The target is a bacterial MarR family transcriptional regulator.

Target sequence: MRLRLERVYEPPPHPDGIRILVDRLWPRGLSKAKAGIDFWAKEVAPSNELRDWYQHELEKWPEFRRRYREELKNNDAAVKELIAKLGNGNATLLFGSRELNHNNAVVLKEYLETLR

Starting minibinder sequence: MKKYKVKDMDELLKVYEKFGIEEDAELVADKEFKPNLKREALKDKDGNLFLVQQHEDKDKNYYIGVLELKDKNLTKEELEKIIEKYKN

A model of the two together, with the target as the first chain:
């Protein structure tokens, strides 16, 4: 399994493999998001409380990363469902944030790679 | 605004279909008030305007709300004000 990260608003989408949205809310602008998403794994996304606290303030990144990994450890059902959807092929985790390097999808990819 | 409890992507897409909001609708304005609450204004190819709201409550129930706006001549600035001041 090879995991890619891609912002859901960026064209062109990679054509191969399953494309899974890992945000808690649906992307703004229905037409772009609708075309690219095979599964919406909203239950694996960071809690609203954690997102409210983080607000993409980069000085909070290390603690956000630590807290989100803890949420994932305590959310086995959602993680197992995501792993089942990802399968053994290529897959893309989709996110909406403009912050490309310090977002939930980055942490989720790292977490999933530790489970292999 | 008519609100629909939605549990997955299929149910969300059925709501958009109910209002005829196609994938080529234009995003005119939007605002995220909180991580669990955002609104947007969409314009379809015929010029119909829709206010769309996403909300997840404390019990993790996810809702999408849709309202077709009667005035098709609203400007972006007017739509931004509607988004900001809309009362559920």
């Amino acid at each position: 399994m090879r995991l890619r990260l891609e912002r859901v608003y960026e064209p062109p989408p990679h054509p191969d493999g399953i494309r899974i949205l890992v945000d808690r809310l649906w992307p703004r602008g229905l037409s772009k998001a609708k075309a690219g998403i095979d599964f919406w794994a909203k239950e694996v996304a960071p809690s609203n409380e954690l997102r409210d606290w983080y607000q993409h303030e980069l000085e909070k990144w290390p603690e956000f990363r630590r807290r989100y990994r803890e949420e994932l450890k305590n959310n086995d059902a959602a993680v197992k469902e995501l792993i089942a959807k990802l399968g053994n092929g290529n897959a893309t985790l989709l996110f909406g944030s403009r912050e490309l390097n310090h977002n939930n999808a980055v942490v989720l990819k790292e977490y999933l790679e530790t489970l292999r | 605004m008519k609100k629909y409890k939605v549990k997955d992507m299929d149910e969300l897409l059925k709501v958009y279909e109910k209002f005829g909001i196609e994938e080529d609708a234009e995003l005119v304005a939007d605002k995220e008030f909180k991580p669990n609450l955002k609104r947007e204004a969409l314009k379809d190819k015929d010029g119909n305007l829709f206010l769309v709201q996403q909300h997840e409550d404390k019990d993790k129930n996810y809702y999408i709300g849709v309202l077709e706006l009667k005035d098709k001549n609203l400007t972006k600035e007017e739509l931004e004000k509607i988004i900001e001041k809309y009362k559920n």

Every structure and every verdict on binding here comes from a prediction, not a measurement.

The first mutant combines E22L, in a binder loop, with Q54I, on strand 4, and ranks far worse than the start. Position 22 only grazes the target with either side chain. The binder's Gln54, however, lies against target Trp26 and hydrogen-bonds to its backbone, a bond the isoleucine side chain cannot make. That loss is a plausible cause, though the substitutions are not tested separately.

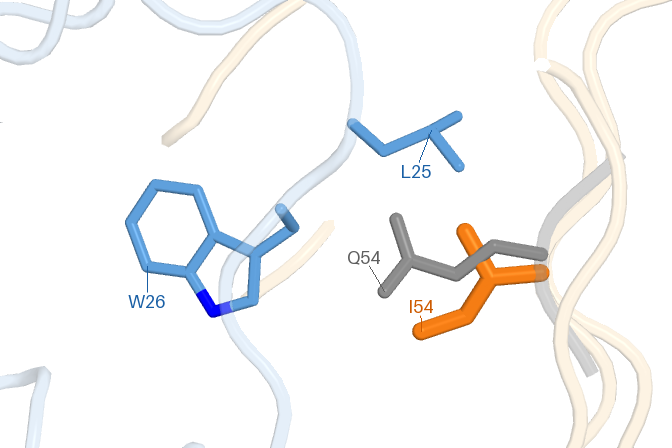
Q54I is shown beside target Leu25 and Trp26, with the old side chain gray, the new one orange and target residues blue. In every panel, a dashed line is a polar contact in that particular model; the text goes by what most predictions agree on, which may be fewer bonds.

Next, M9L and L12A in helix 1 join K38H on strand 3. This mutant ranks worse than the start, which remains the running best. The binder's Met9 reaches target Trp26, Ile37 and Asp38, whereas leucine keeps only Trp26. Shortening binder Leu12 to alanine gives up target Trp26 and Trp40, and His38 lacks the lysine's hydrogen bond to the Trp26 backbone. Any of these losses could contribute.

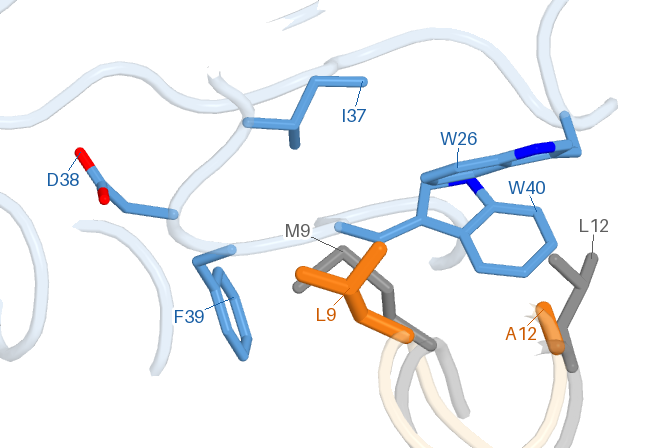
M9L and L12A are shown with target Trp26, Ile37, Asp38, Phe39 and Trp40.

M9F alone ranks far worse than the start. The model cannot place this mutant reliably, so its contacts are unknown. Perhaps flexible methionine fits against target Trp26 and Ile37 in a way that a rigid ring cannot.

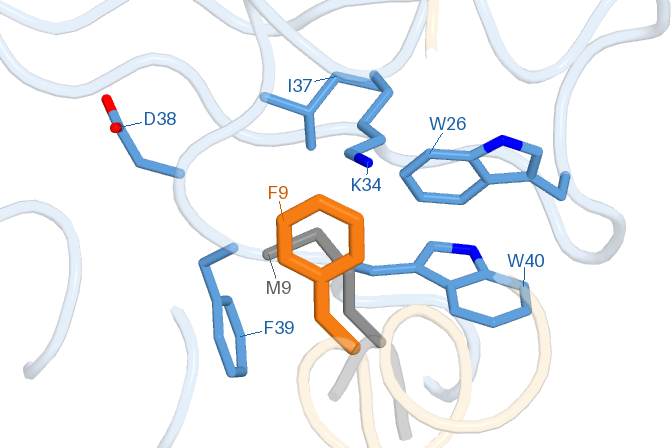
M9F is shown near target Trp26, Ile37, Phe39 and Trp40.

With K38R, on strand 3, the design is far more likely to bind, by the model. Arginine preserves the lysine's contact with target Leu25 and its hydrogen bond to the Trp26 backbone, and also lies against target Arg28. The broader contact may explain the gain, despite the like charge of target Arg51 nearby, although helix 1 also picks up target Lys32. K38R is carried forward in the new running best.

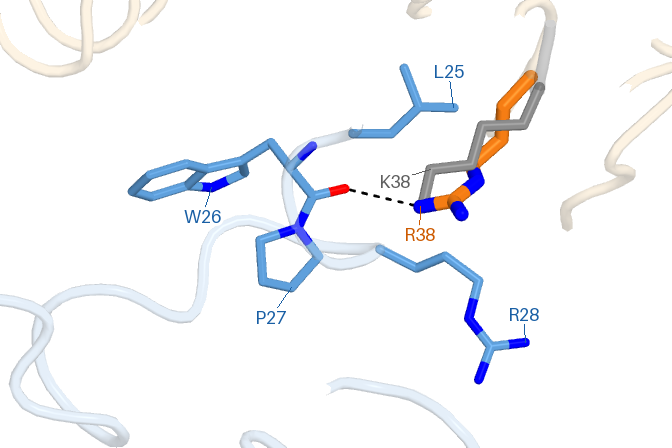
K38R is shown with target Leu25, Trp26, Pro27 and Arg28.

Adding L12V, P35N and Q54I gives a mutant that ranks far worse than the running best. The binder's Val12 still meets target Trp26, and its loop residue Asn35 trades proline's contacts for hydrogen bonds to target Asn48 and Asp52. Isoleucine at binder position 54 again forfeits the bond to the Trp26 backbone. The repeat casts suspicion on Q54I without isolating it.

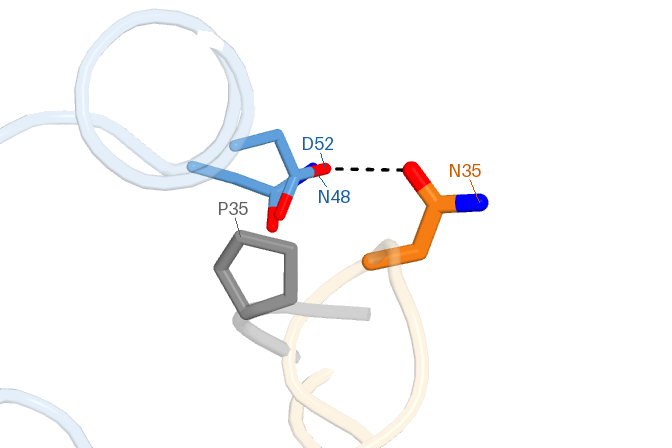
P35N is shown near target Asn48 and Asp52, with the old binder laid onto the new pose.

E80K, in helix 2, leaves the ranking about the same. Neither glutamate nor lysine makes lasting contact with the target here, which probably explains why even a charge reversal matters so little. The substitution is not kept.

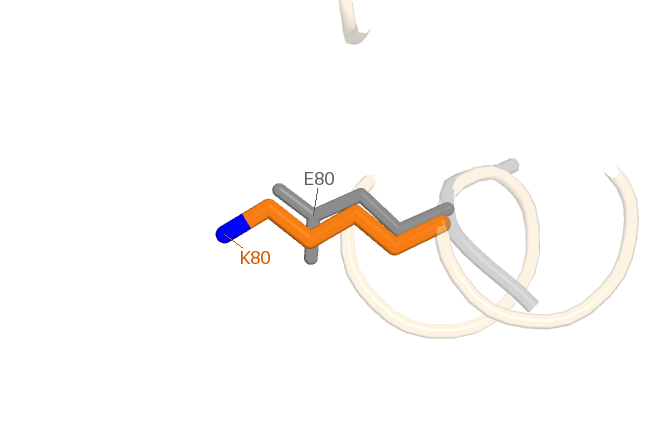
E80K is shown with no target residue close enough to draw.

Y16L, P35F and E56H together rank better than the running best. In helix 1, the binder's Leu16 keeps the tyrosine's contact with target Leu30. Its Phe35 rests against target Asn48 and Glu49, and the backbone hydrogen bond from this position moves from target Arg51 to Asp52. On strand 4, binder His56 stays against target Arg24 but gives up glutamate's salt bridges to Arg24 and Lys42 and its hydrogen bond to Asn48.

A design can therefore lose salt bridges and still rise in rank. This mutant alone cannot show which substitution helps, and all three are carried forward.

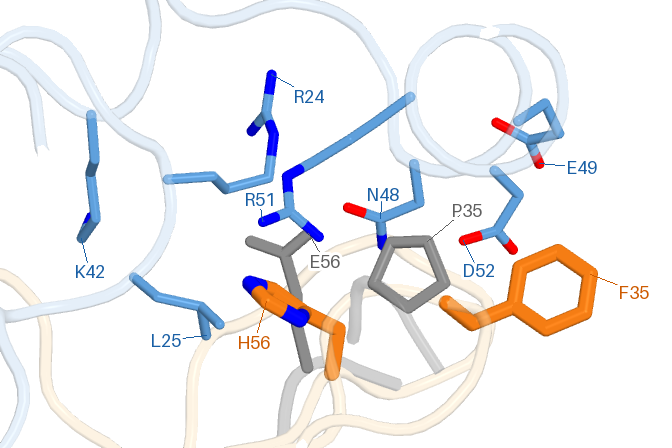
P35F and E56H are shown among target Arg24, Lys42, Asn48, Glu49, Arg51 and Asp52.

The next mutant pairs L13F with R38V and is more likely to bind, by the model. In the running best, the binder's Leu13 has no stable partner, whereas phenylalanine reaches from helix 1 to target Trp26, Leu30, Ser31 and Lys34. Binder Val38 keeps arginine's contacts with target Leu25 and Arg28, losing the bond to the Trp26 backbone but also removing a positive charge near Arg51. Fuller packing, less repulsion or both may be responsible. Both substitutions enter the running best.

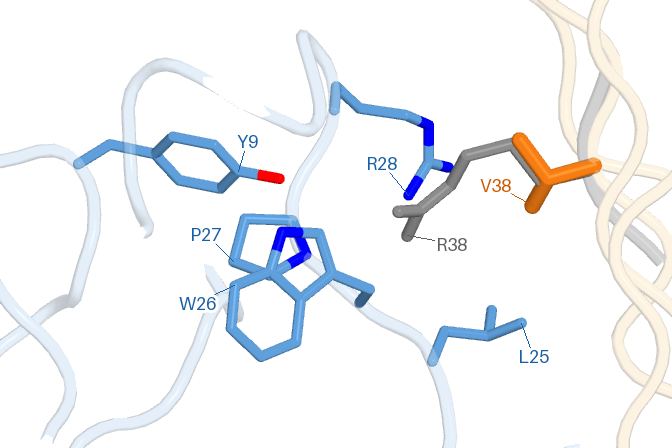
R38V is shown with target Leu25, Trp26, Pro27 and Arg28.

K34S, on the binder's strand 2, ranks far worse. Lysine and serine each only brush target Asp52, so the local contacts do not explain the drop. Farther away, binder Met9 loses target Phe39 and binder Ile21 loses its backbone hydrogen bond to target Ser31, which suggests a shift in how the binder sits.

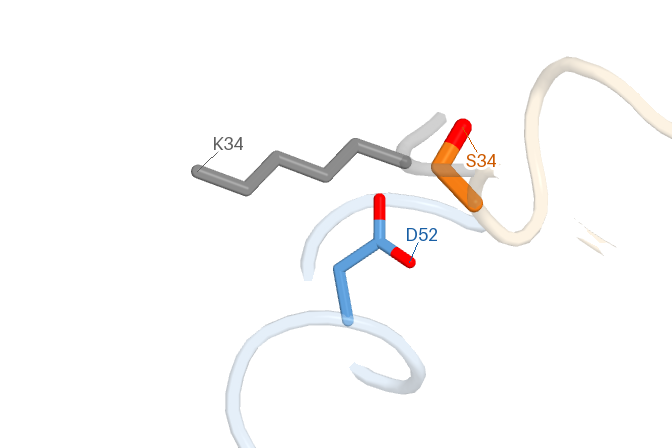
K34S is shown beside target Asp52.

F13R makes the design far less likely to bind, by the model. The binder's Phe13 nestles among target Trp26, Leu30, Ser31 and Lys34, while arginine holds on to none of them. A positive side chain seems poorly suited to this largely nonpolar patch with a lysine at its edge. Because the substitution is made alone, it supports a role for the phenylalanine.

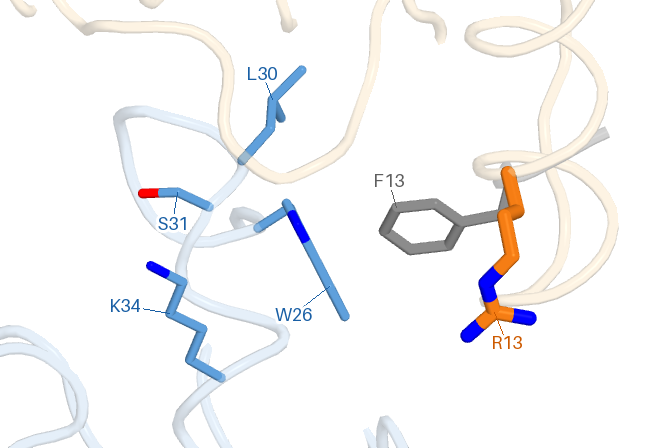
F13R is shown with target Trp26, Leu30, Ser31 and Lys34.

K7L, in a loop, and E32Q, on strand 2, together rank far worse than the running best. Binder position 7 bonds to target Lys42 through its backbone, and leucine preserves that bond. The binder's Glu32 forms salt bridges with target Arg28 and Arg51, which neutral glutamine merely skims. The missing charge is the likelier cause, though helix 1 also loses contact with target Leu30.

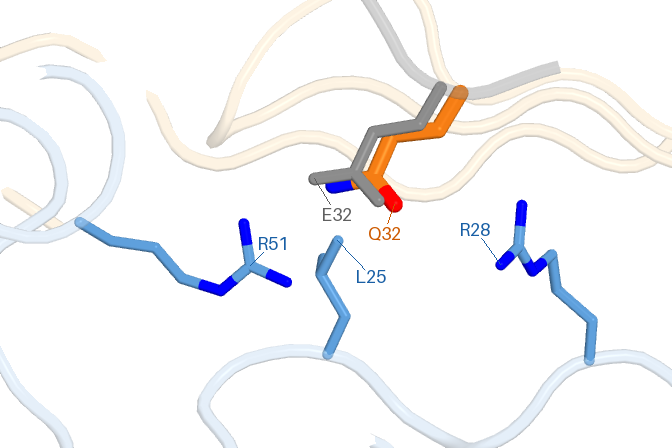
E32Q is shown near target Leu25, Arg28 and Arg51.

On strand 3, E40M alone ranks far worse. The binder's Glu40 lies against target Arg28 and Leu30 and accepts a hydrogen bond from the backbone of Gly29. Methionine retains only the Arg28 contact. This site appears to need a polar tip that can pair with the target's backbone, and similar length is not enough.

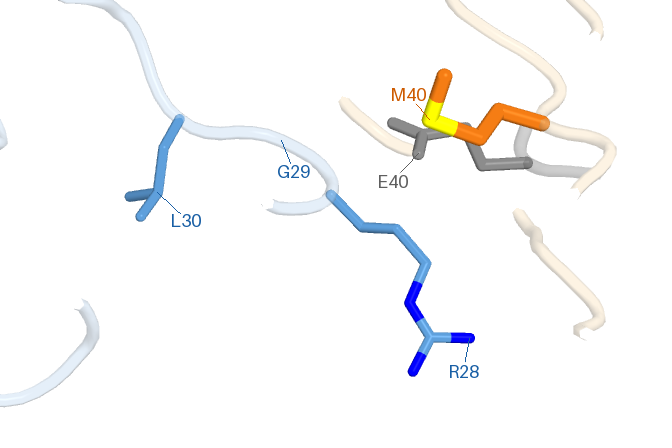
E40M is shown with target Arg28, Gly29 and Leu30.

A mutant carrying K34T, F35I and E40L is far less likely to bind, by the model. Its placement is too uncertain for contacts to be read. The side chain of binder Leu40 could not reproduce glutamate's bond to target Gly29, and binder Lys34 has already proved sensitive, but the effects cannot be separated.

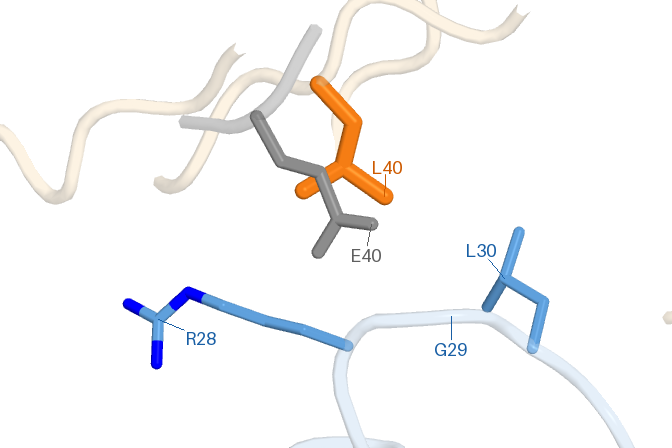
E40L is shown beside target Arg28, Gly29 and Leu30.

Combining E32R, F35L and Y62H ranks far worse than the running best. At binder position 32, salt bridges to target Arg28 and Arg51 give way to a positive charge close to Arg51. Binder Leu35 keeps the backbone bond to target Asp52, while His62, on strand 5, retains target Trp40 but loses the tyrosine's contact with Lys42. Charge reversal is a reasonable suspect, consistent with the mutant containing E32Q.

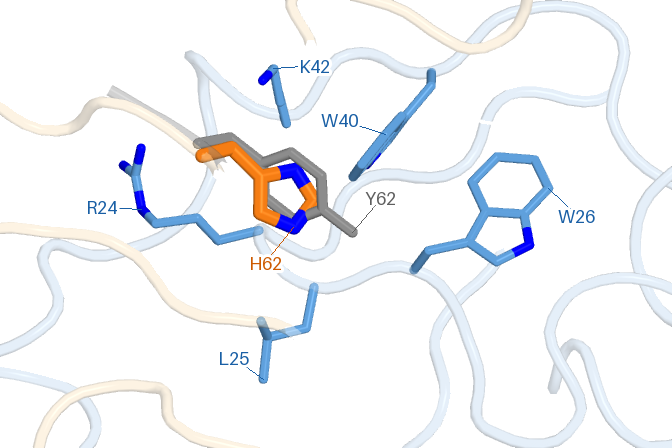
Y62H is shown among target Arg24, Leu25, Trp26, Trp40 and Lys42.

When L27Y, on strand 2, accompanies Q54V, the design ranks far worse. The model finds no dependable arrangement for the complex. In the running best, binder Leu27 leans on target Arg28, where tyrosine may be too bulky. Valine, like isoleucine, also lacks the amide that binder Gln54 offers to the backbone of target Trp26.

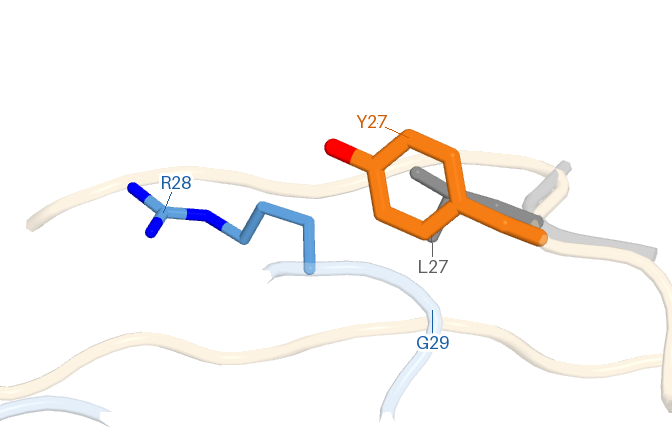
L27Y is shown near target Arg28 and Gly29, with the mutant laid onto the earlier design's pose.

H56E restores the starting residue on strand 4 and ranks far worse than the running best. Glutamate regains a salt bridge to target Arg24 and a hydrogen bond to Asn48, so the local contacts do not account for the result. Elsewhere, binder Lys7 and Ile21 lose their backbone bonds to target Lys42 and Ser31, and binder Met9 loses target Phe39. Histidine may allow a better overall fit, and this reversal shows that the model prefers it in this setting.

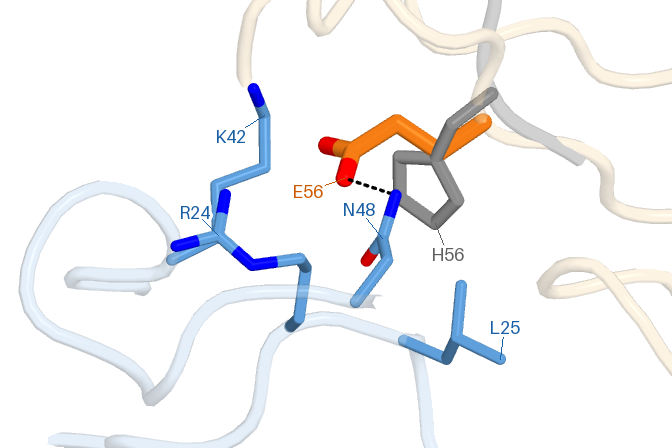
H56E is shown with target Arg24, Leu25, Lys42 and Asn48.

The overall best is the design reached with L13F and R38V. It differs from the start by L13F, Y16L, P35F, K38V and E56H, ranks far better, and has a confidently predicted interface.

Final sequence: MKKYKVKDMDELFKVLEKFGIEEDAELVADKEFKFNLVREALKDKDGNLFLVQQHHDKDKNYYIGVLELKDKNLTKEELEKIIEKYKN

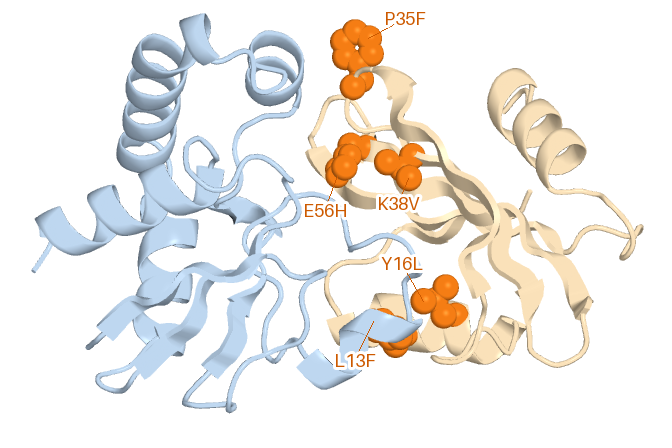
The whole final complex is shown with the target pale blue, the binder pale orange and the side chains that differ from the start as orange spheres.

The predictions favor a binder that covers the target's loop from Arg24 to Leu30 with nonpolar side chains and well-placed polar ones. On the binder's helix 1, that means flexible Met9, aromatic Phe13 and leucines at 12 and 16, together covering target Trp26, Leu30 and their neighbors. On its strands, Gln54 and Glu40 supply hydrogen bonds to the target backbone at Trp26 and Gly29, while acidic Asp30 pairs with target Arg28, and Glu32 with both Arg28 and Arg51. Binder position 38 does well with a side chain touching both target Leu25 and Arg28, as arginine and valine do. Histidine is favored over glutamate at binder position 56, beside target Arg24, and binder Tyr62 covers target Trp40 and Lys42.

In the binder, the predictions argue against phenylalanine at 9, arginine at 13, a nonpolar residue at 40 and, for unclear reasons, serine in place of Lys34. With less certainty, because the evidence comes from combined substitutions, they also disfavor nonpolar replacements for Gln54 and removal of the negative charge at 32.